# Fitting a nanobody to an exposed strand

An exposed β-strand poses a mixed chemical problem. Its backbone needs precisely aligned hydrogen-bond partners, its nonpolar side chains favor burial, and its charges give up water only at a cost. The site considered here, on a pyridoxamine 5'-phosphate oxidase N-terminal domain-containing protein from Candidatus Tectomicrobia, presents all three beside a helix.

Target sequence: MAVPIPESHMRLLTEPIIAHLATIMPDGRPQVNPVWCDYDGTNVRVNAADDRQKSRNMVKRHYATVFLADGPYFWMEIRGRVIDVTKDGAMDHMHVMAKKYTGRDRYTPLREGETRVMYTIDPERVVVFGS

Starting nanobody (VHH): QVQLQESGGGLVQAGGSLRLSCAASGQTSSIFVMGWFRQAPGKEREFVALIRLRIGKTYYADSVQGRFTISRDNAETTVYLQMNSLKPEDTAVYYCAAGVYSPLTKKEDYDYWGQGTQVTVSS

In silico complex, binder last:
């Protein structure tokens, strides 16, 4: 069951703070990338083109950590399990993300034929720092 | 590298019930959806039901809605198809399938398949 996000740090998920997503490479080493994310009230959602290494990592090794910080003294680490992987509504989700992070109502695809996928990450452990 | 094993097929009278099982083994952490398709002689393999394994959300073909129920075990590696109020038209080979993306209502969307189990509904 999803661990709740502490109210004290919820703004790290709702404000346009760039998240850092850690995923597990085939050899077991971490890969970390900046990503957009949002929170649906229970789970963290991340959107990626289906052909990225982080995308393959999350499908094959379904654990991911989301790190969000506002400076070095206020941060949150969400250790999670990827519980859903869907193309359904993924472009609509990118429009939501574009609004959150850029203020624009619509996302313009970077490449022709890009396939967007929404990854739903169930928080299993949440670690916070700061007040 | 996922193997799927069906069980539970057989002969049943119209109006009866039958329960199919499909157990996944191997690299099961890479699958997010499991489902059932069926194929009657001379017809294309058609979607029956699916479940999004980790969230429990289910989808059904119109022809089985209200009669069939797909479910999963606690380990999220075995799925079941409870088939009630069976009709002769349900006679087919039933195939278990597994994949990544949802929705997966087309056979081309699935990465792994079982060998199939025969269900025969007599009138």
């Amino acid at each position: 069951m999803a661990v709740p996000i502490p109210e004290s740090h919820m703004r790290l998920l709702t404000e346009p703070i760039i998240a850092h997503l850690a995923t597990i490479m085939p050899d077991g080493r971490p890969q970390v990338n900046p990503v957009w994310c949002d929170y649906d009230g229970t789970n963290v959602r991340v959107n990626a083109a289906d052909d990225r290494q982080k995308s393959r990592n999350m499908v094959k090794r379904h654990y991911a950590t989301v790190f969000l910080a506002d400076g070095p003294y206020f941060w949150m680490e969400i250790r999670g399990r990827v519980i859903d992987v869907t193309k359904d509504g993924a472009m609509d989700h990118m429009h939501v993300m574009a609004k959150k992070y850029t203020g624009r109502d619509r996302y313009t695809p970077l490449r022709e034929g890009e396939t967007r996928v929404m990854y739903t990450i169930d928080p299993e452990r949440v670690v916070v720092f700061g007040s | 590298q996922v193997q799927l094993q069906e069980s539970g097929g057989g002969l049943v009278q119209a109006g009866g019930s039958l329960r199919l099982s499909c157990a996944a083994s191997g690299q099961t952490s890479s699958i997010f959806v499991m489902g059932w398709f069926r194929q009657a002689p001379g017809k294309e393999r058609e979607f029956v039901a699916l479940i999004r394994l980790r969230i429990g959300k289910t989808y059904y073909a119109d022809s089985v809605q209200g009669r069939f129920t797909i479910s999963r075990d606690n380990a999220e590696t075995t799925v079941y198809l409870q088939m009630n109020s069976l009709k002769p038209e349900d006679t087919a080979v039933y195939y278990c399938a597994a994949g990544v993306y949802s929705p997966l209502t087309k056979k081309e969307d699935y990465d792994y398949w079982g060998q199939g189990t025969q269900v025969t509904v007599s009138s």

All structures and outcomes described here are computed rather than measured. Residues are numbered sequentially along each chain, not by an antibody scheme.

The target's strand runs from R81 to T86, with V59 on the helix and H62, K87 and D88 in nearby loops. The binder's CDR1 sets F32 between helix and strand, its CDR2 lies over target I83 and D84, and its CDR3 pairs with the target's backbone. Each trial modifies the best design so far, called the working design.

## CDR3 at the end of the strand

Trial 1, P103A, ranks about level with the starting design. Alanine rests against target D88 as proline does, so the ring seems dispensable. Elsewhere, binder S102 gains a hydrogen bond to target D84, while binder S30 leaves target K60 and binder E76 loses its salt bridge to target R81. Proline stays.

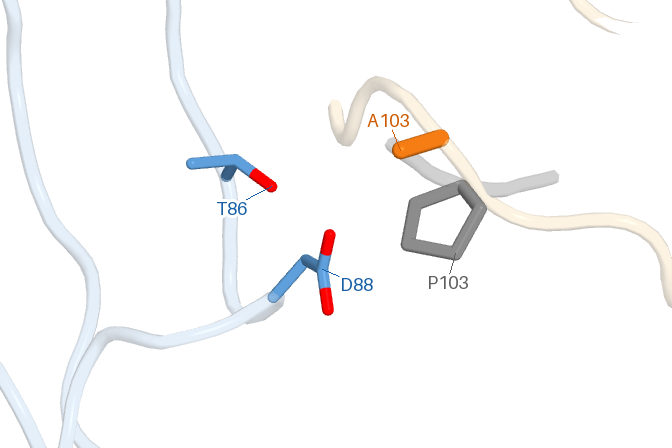
P103A near target T86 and D88, with the old side chain in gray, the new one in orange and target residues in blue. In every panel, a dashed line is a polar contact in that particular model; the description keeps to bonds found in a majority of the models.

Trial 2, Y101F, ranks lower. The tyrosine lies against target V85, K87 and V117, whereas the variant cannot be placed reliably. Only a hydroxyl is removed, which suggests that this group matters, although it has no identified hydrogen-bond partner.

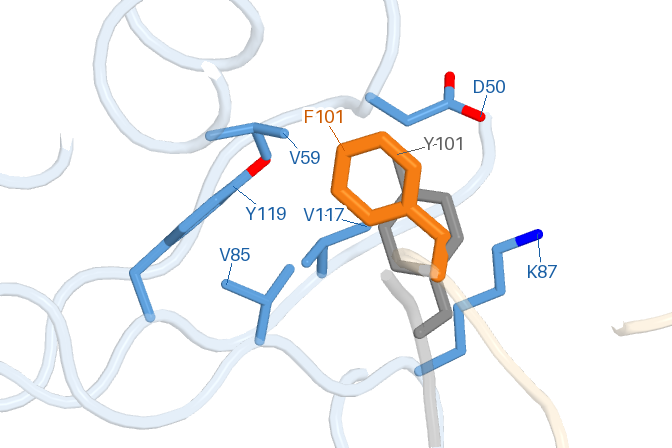
Y101F among target D50, V85, K87 and V117.

Trial 3, V100F, is predicted to bind far more weakly. Valine touches target V59, and with phenylalanine the model finds no convincing arrangement. The ring is probably too large for the space beside the helix.

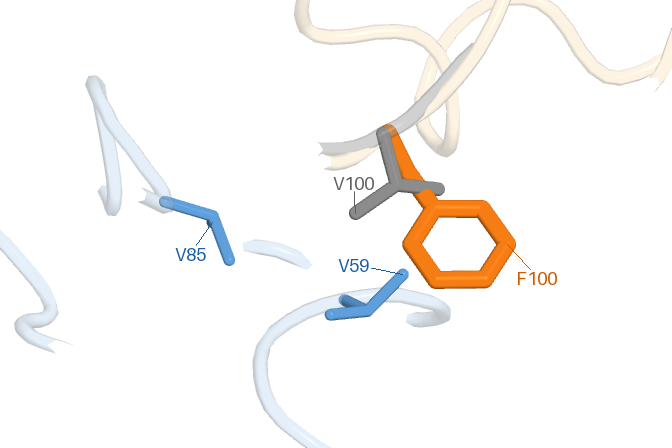
V100F beside target V59 and V85.

## CDR2 and CDR3 along the strand

Trial 4, R54E+S102A, is far inferior by the score. Binder R54 contacts target H62 and I83 and hydrogen-bonds to the V82 backbone, close to the like charge of R81. Binder S102 bonds through its backbone to target V85, T86 and K87, and through its hydroxyl to T86. Glutamate might be expected to suit the nearby arginine, yet no dependable complex emerges. Either change could be responsible.

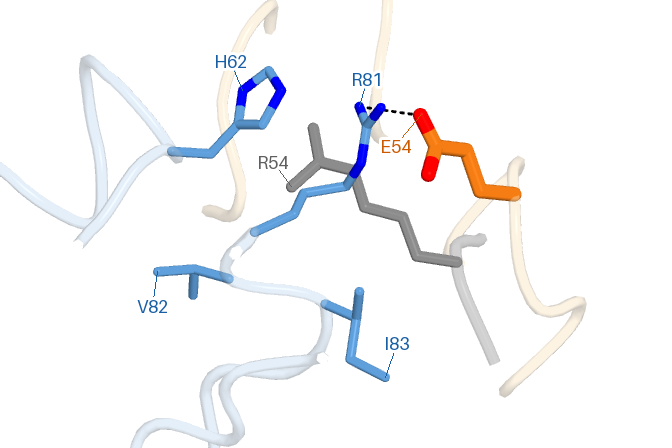
R54E with target H62, R81, V82 and I83.

Trial 5, R54K, ranks higher. Lysine gives up the bond to the target's V82 backbone, forms one to H62 and still touches I83. It also remains near R81, so the like charges are still neighbors. Binder S29 now rests on target H62, binder S30 leaves target K60, and the hydroxyl of binder S102 switches from target T86 to D84. The slimmer side chain may simply fit this corner better. R54K enters the working design.

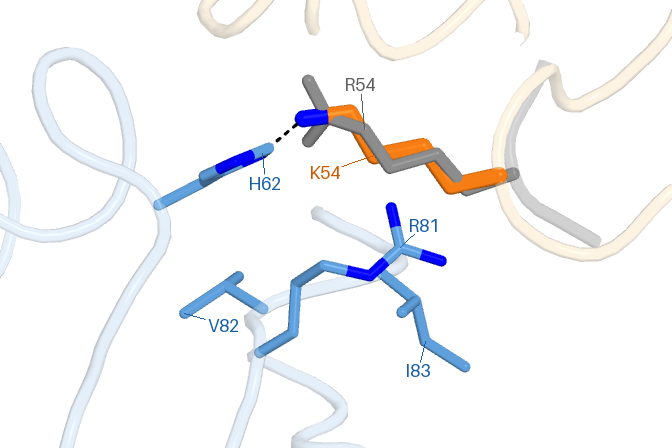
R54K with target H62, R81, V82 and I83.

Trial 6, Y101W+S102R, is much less likely to bind, by the model. It replaces both the tyrosine against target V85, K87 and V117 and the serine bonded to target D84, V85 and T86, and leaves the binder's placement uncertain. Crowding where the backbones meet is plausible, but cannot be assigned to either change alone.

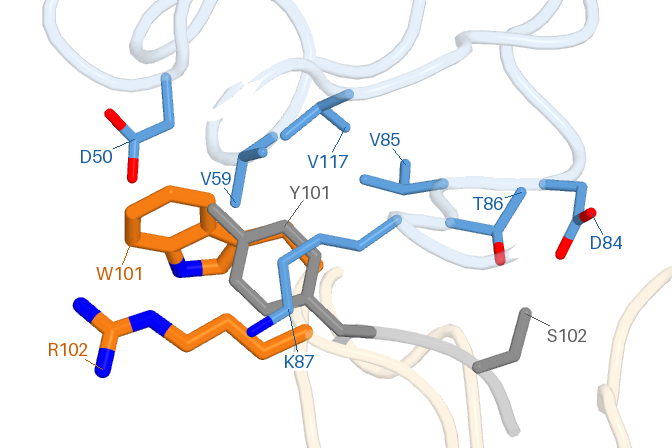
Y101W+S102R along target D84 to K87, with V117.

Trial 7, Y101Q, ranks far lower. The ring that covers target V85, K87 and V117 is gone, and no trustworthy structure results. Read with the phenylalanine trial, this suggests that neither a polar group nor a ring is sufficient by itself.

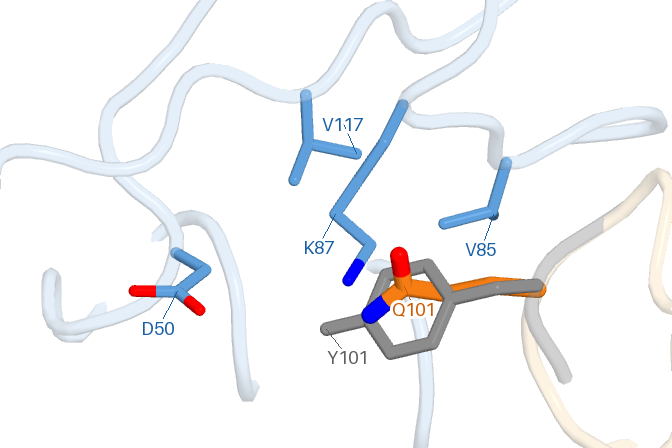
Y101Q among target D50, V85, K87 and V117.

In trial 8, K54W makes predicted binding much weaker. Tryptophan removes the positive charge near target R81, but also the amine that bonds to target H62, and the model cannot settle on a complex. A broad, rigid ring probably fits poorly where a flexible chain lies along target I83.

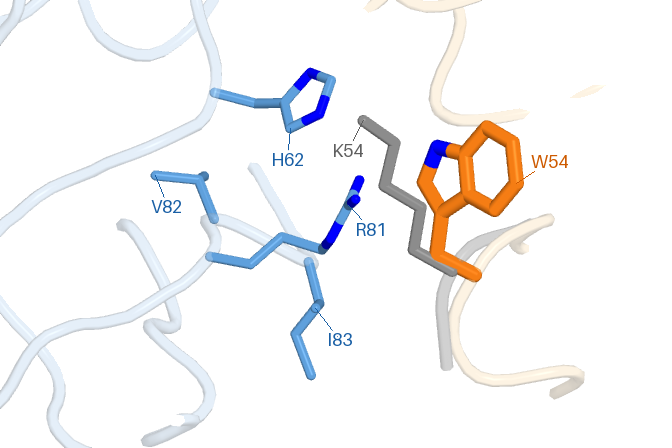
K54W beside target H62, R81, V82 and I83.

## CDR1 and CDR2 on the nonpolar patch

Trial 9, F32V, is far inferior by the score. Phenylalanine spans target V59 and the strand from V82 to V85, while the valine variant has no well-defined position. Valine is also hydrophobic, so the likely deficit is reach and flat surface.

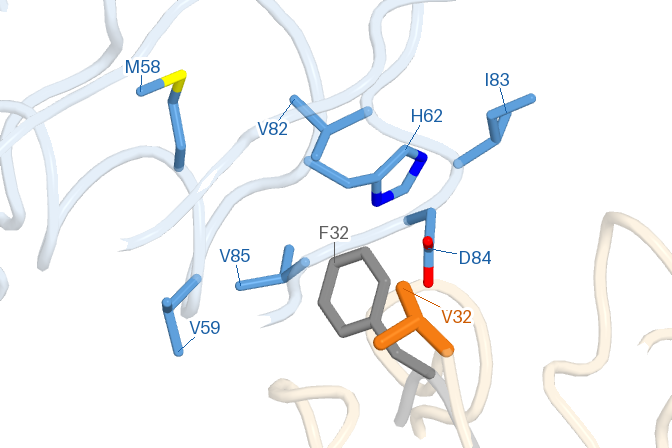
F32V with target V59, H62 and V82 to V85.

Trial 10, I55P, ranks much lower. Isoleucine leans on target I83 and D84, and the contacts of proline cannot be predicted with confidence. Proline restricts the backbone and lacks an amide hydrogen, so it may distort CDR2. The working design still carries only R54K.

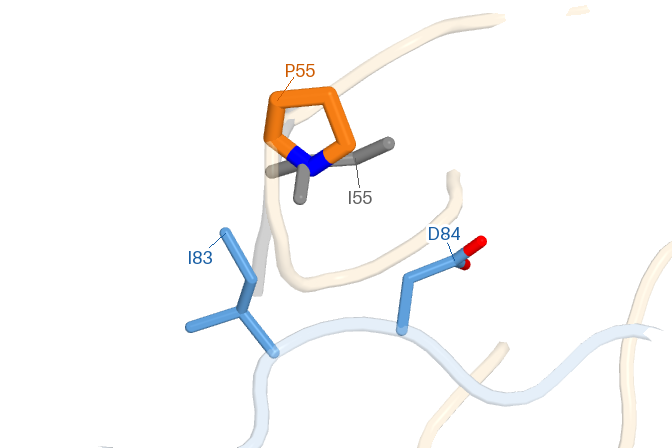
I55P, laid onto the earlier design's pose, beside target I83 and D84.

## Where the strand becomes a loop

Trial 11, S102T+P103D, is predicted to bind far more tightly. Threonine keeps serine's hydrogen bond to target D84 and its backbone pairing with V85. It loses the bond to T86, but adds packing against D84 and a side-chain bond to the V85 backbone. Where proline only rests on target D88, aspartate lies against T86 and hydrogen-bonds to the backbone of K87 and D88. Binder L104 also comes into contact with target K87 and D88, while binder F32 leaves target D84.

An acid close to target D88 looks unfavorable on charge alone. However, backbone amides are good donors to a carboxylate, and these bonds may outweigh the repulsion. Neither change is tested alone, so the credit belongs to the pair, and both join the working design.

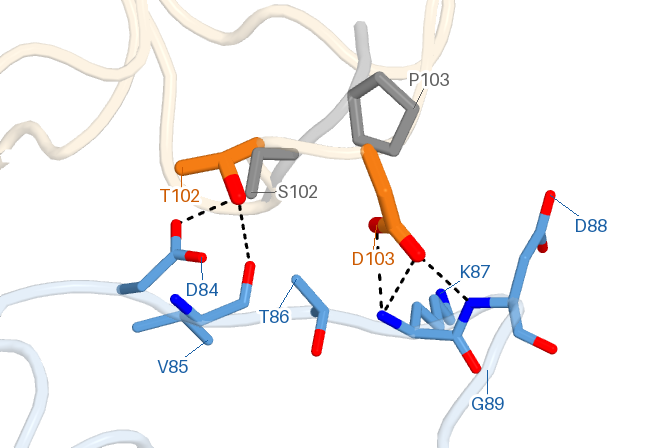
S102T+P103D along target D84 to G89.

## Side chains flanking the paired backbones

Trial 12, I55Y, ranks far lower. Isoleucine at this stage touches only target I83. Tyrosine keeps that contact and both touches and hydrogen-bonds to D84. Meanwhile, binder S29 stops packing against target H62, and the salt bridge from binder E76 to target R81 breaks. The larger residue may shift the binder, gaining locally at a greater cost elsewhere.

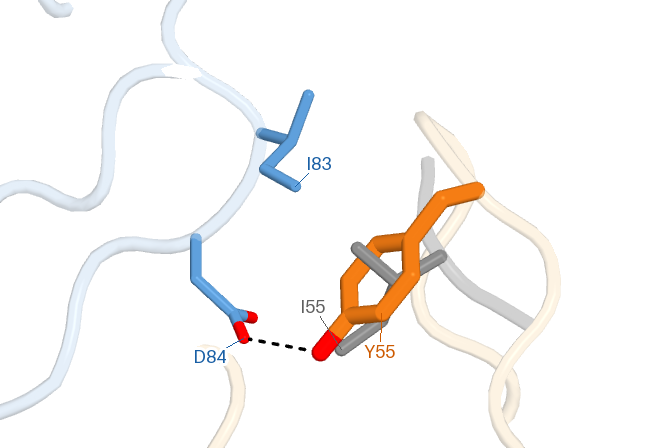
I55Y beside target I83 and D84.

Trial 13, F32Y, leaves the ranking essentially unchanged. Tyrosine keeps phenylalanine's contacts with target V59, V82 and V85, drops those with H62 and I83, and hydrogen-bonds to the backbone of M58 and V59. Binder S30 regains target K60, but binder S29 loses its backbone bond to target H62. Gains and losses appear to cancel, and phenylalanine is retained.

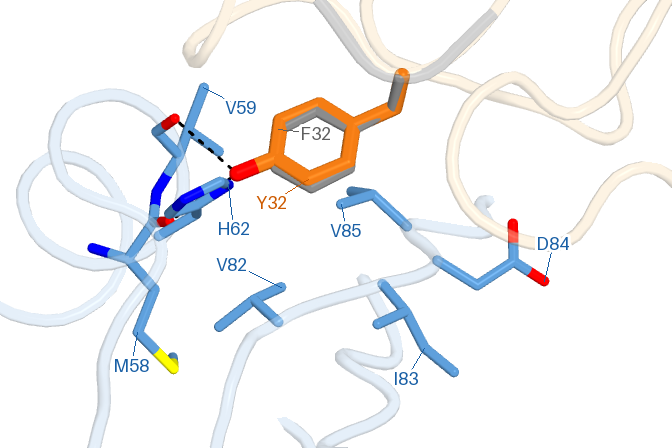
F32Y with target M58, V59, H62 and V82 to V85.

Trial 14 applies Y101F to the current working design, and the variant is far less likely to bind, by the model. Phenylalanine meets target V85, K87 and V117 just as tyrosine does, and binder D103 replaces L104 against target D88. These contacts do not explain so large a drop, though the result again points to the hydroxyl.

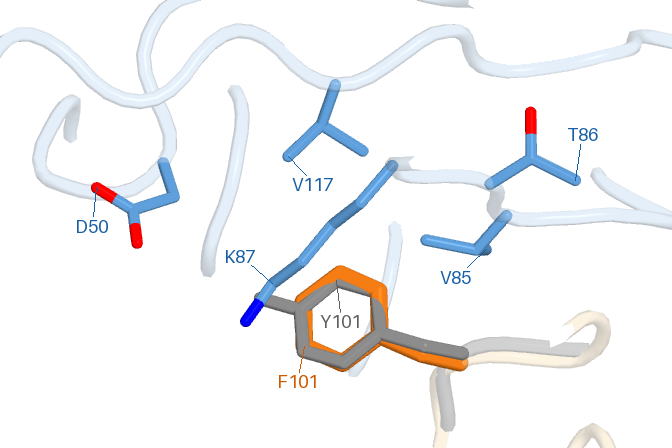
Y101F with target D50, V85, T86, K87 and V117.

Trial 15, R52G, is superior by the score. Arginine's salt bridge to target D84 disappears and glycine makes no lasting contact, but binder K57 takes over the bridge. Binder K54 loses its hydrogen bond to target H62 and is no longer close to target R81, while binder S29 loses its packing on H62. Removing the arginine may let CDR2 rearrange with less repulsion while target D84 stays paired. R52G is carried forward.

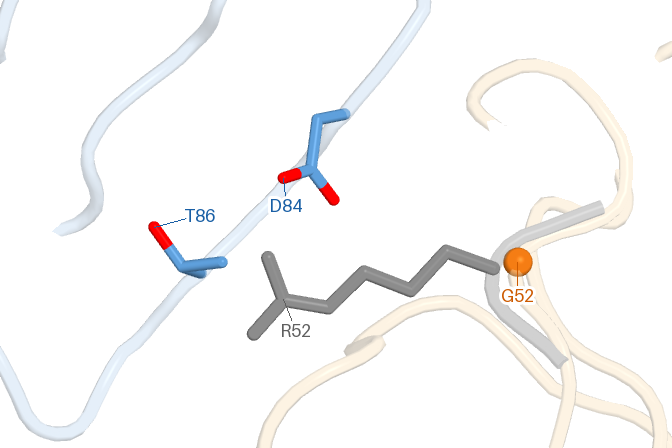
R52G near target D84 and T86.

With trial 16, F32H, the design is predicted to bind more weakly. Histidine hydrogen-bonds to the backbone of target V59, but of phenylalanine's packing against V59, H62, V82, I83 and V85, only that on V85 remains. A smaller, more polar ring seems to cover this patch less well, and the change is dropped.

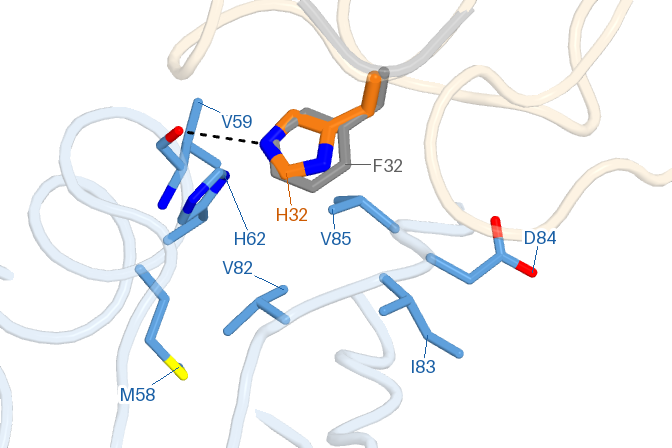
F32H with target V59, H62 and V82 to V85.

## The interface as a whole

The best design carries R52G+R54K+S102T+P103D. It ranks far higher than the start, and its interface is predicted with confidence.

Final sequence: QVQLQESGGGLVQAGGSLRLSCAASGQTSSIFVMGWFRQAPGKEREFVALIGLKIGKTYYADSVQGRFTISRDNAETTVYLQMNSLKPEDTAVYYCAAGVYTDLTKKEDYDYWGQGTQVTVSS

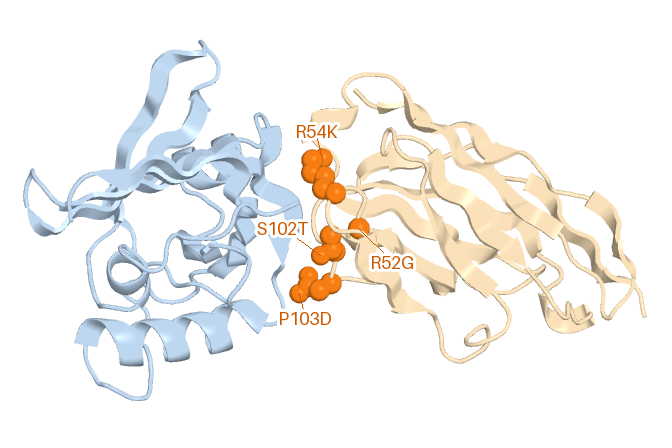
The whole final complex, with the target in pale blue, the binder in pale orange and side chains that differ from the start as orange spheres.

The predictions favor a binder that pairs with the target's backbone and covers the nonpolar surface beside it. In CDR3, they favor threonine at 102 together with aspartate at 103, bonding to target D84 and the backbone of V85, K87 and D88. Binder position 101 does best with tyrosine, hydroxyl included, and position 100 with compact valine. In CDR1, position 32 calls for a six-membered aromatic ring, phenylalanine or tyrosine, between helix and strand.

In CDR2, the model prefers flexible lysine at 54 and isoleucine at 55 over target I83, with glycine at 52 and K57 supplying the salt bridge to target D84. From the framework, E76 pairs with target R81.

The predictions argue against large rings at binder positions 54, 55 and 100, proline at 55, smaller residues at 32 and any of the tested replacements for Y101. They also caution against counting on a new hydrogen bond when it comes at the expense of existing packing.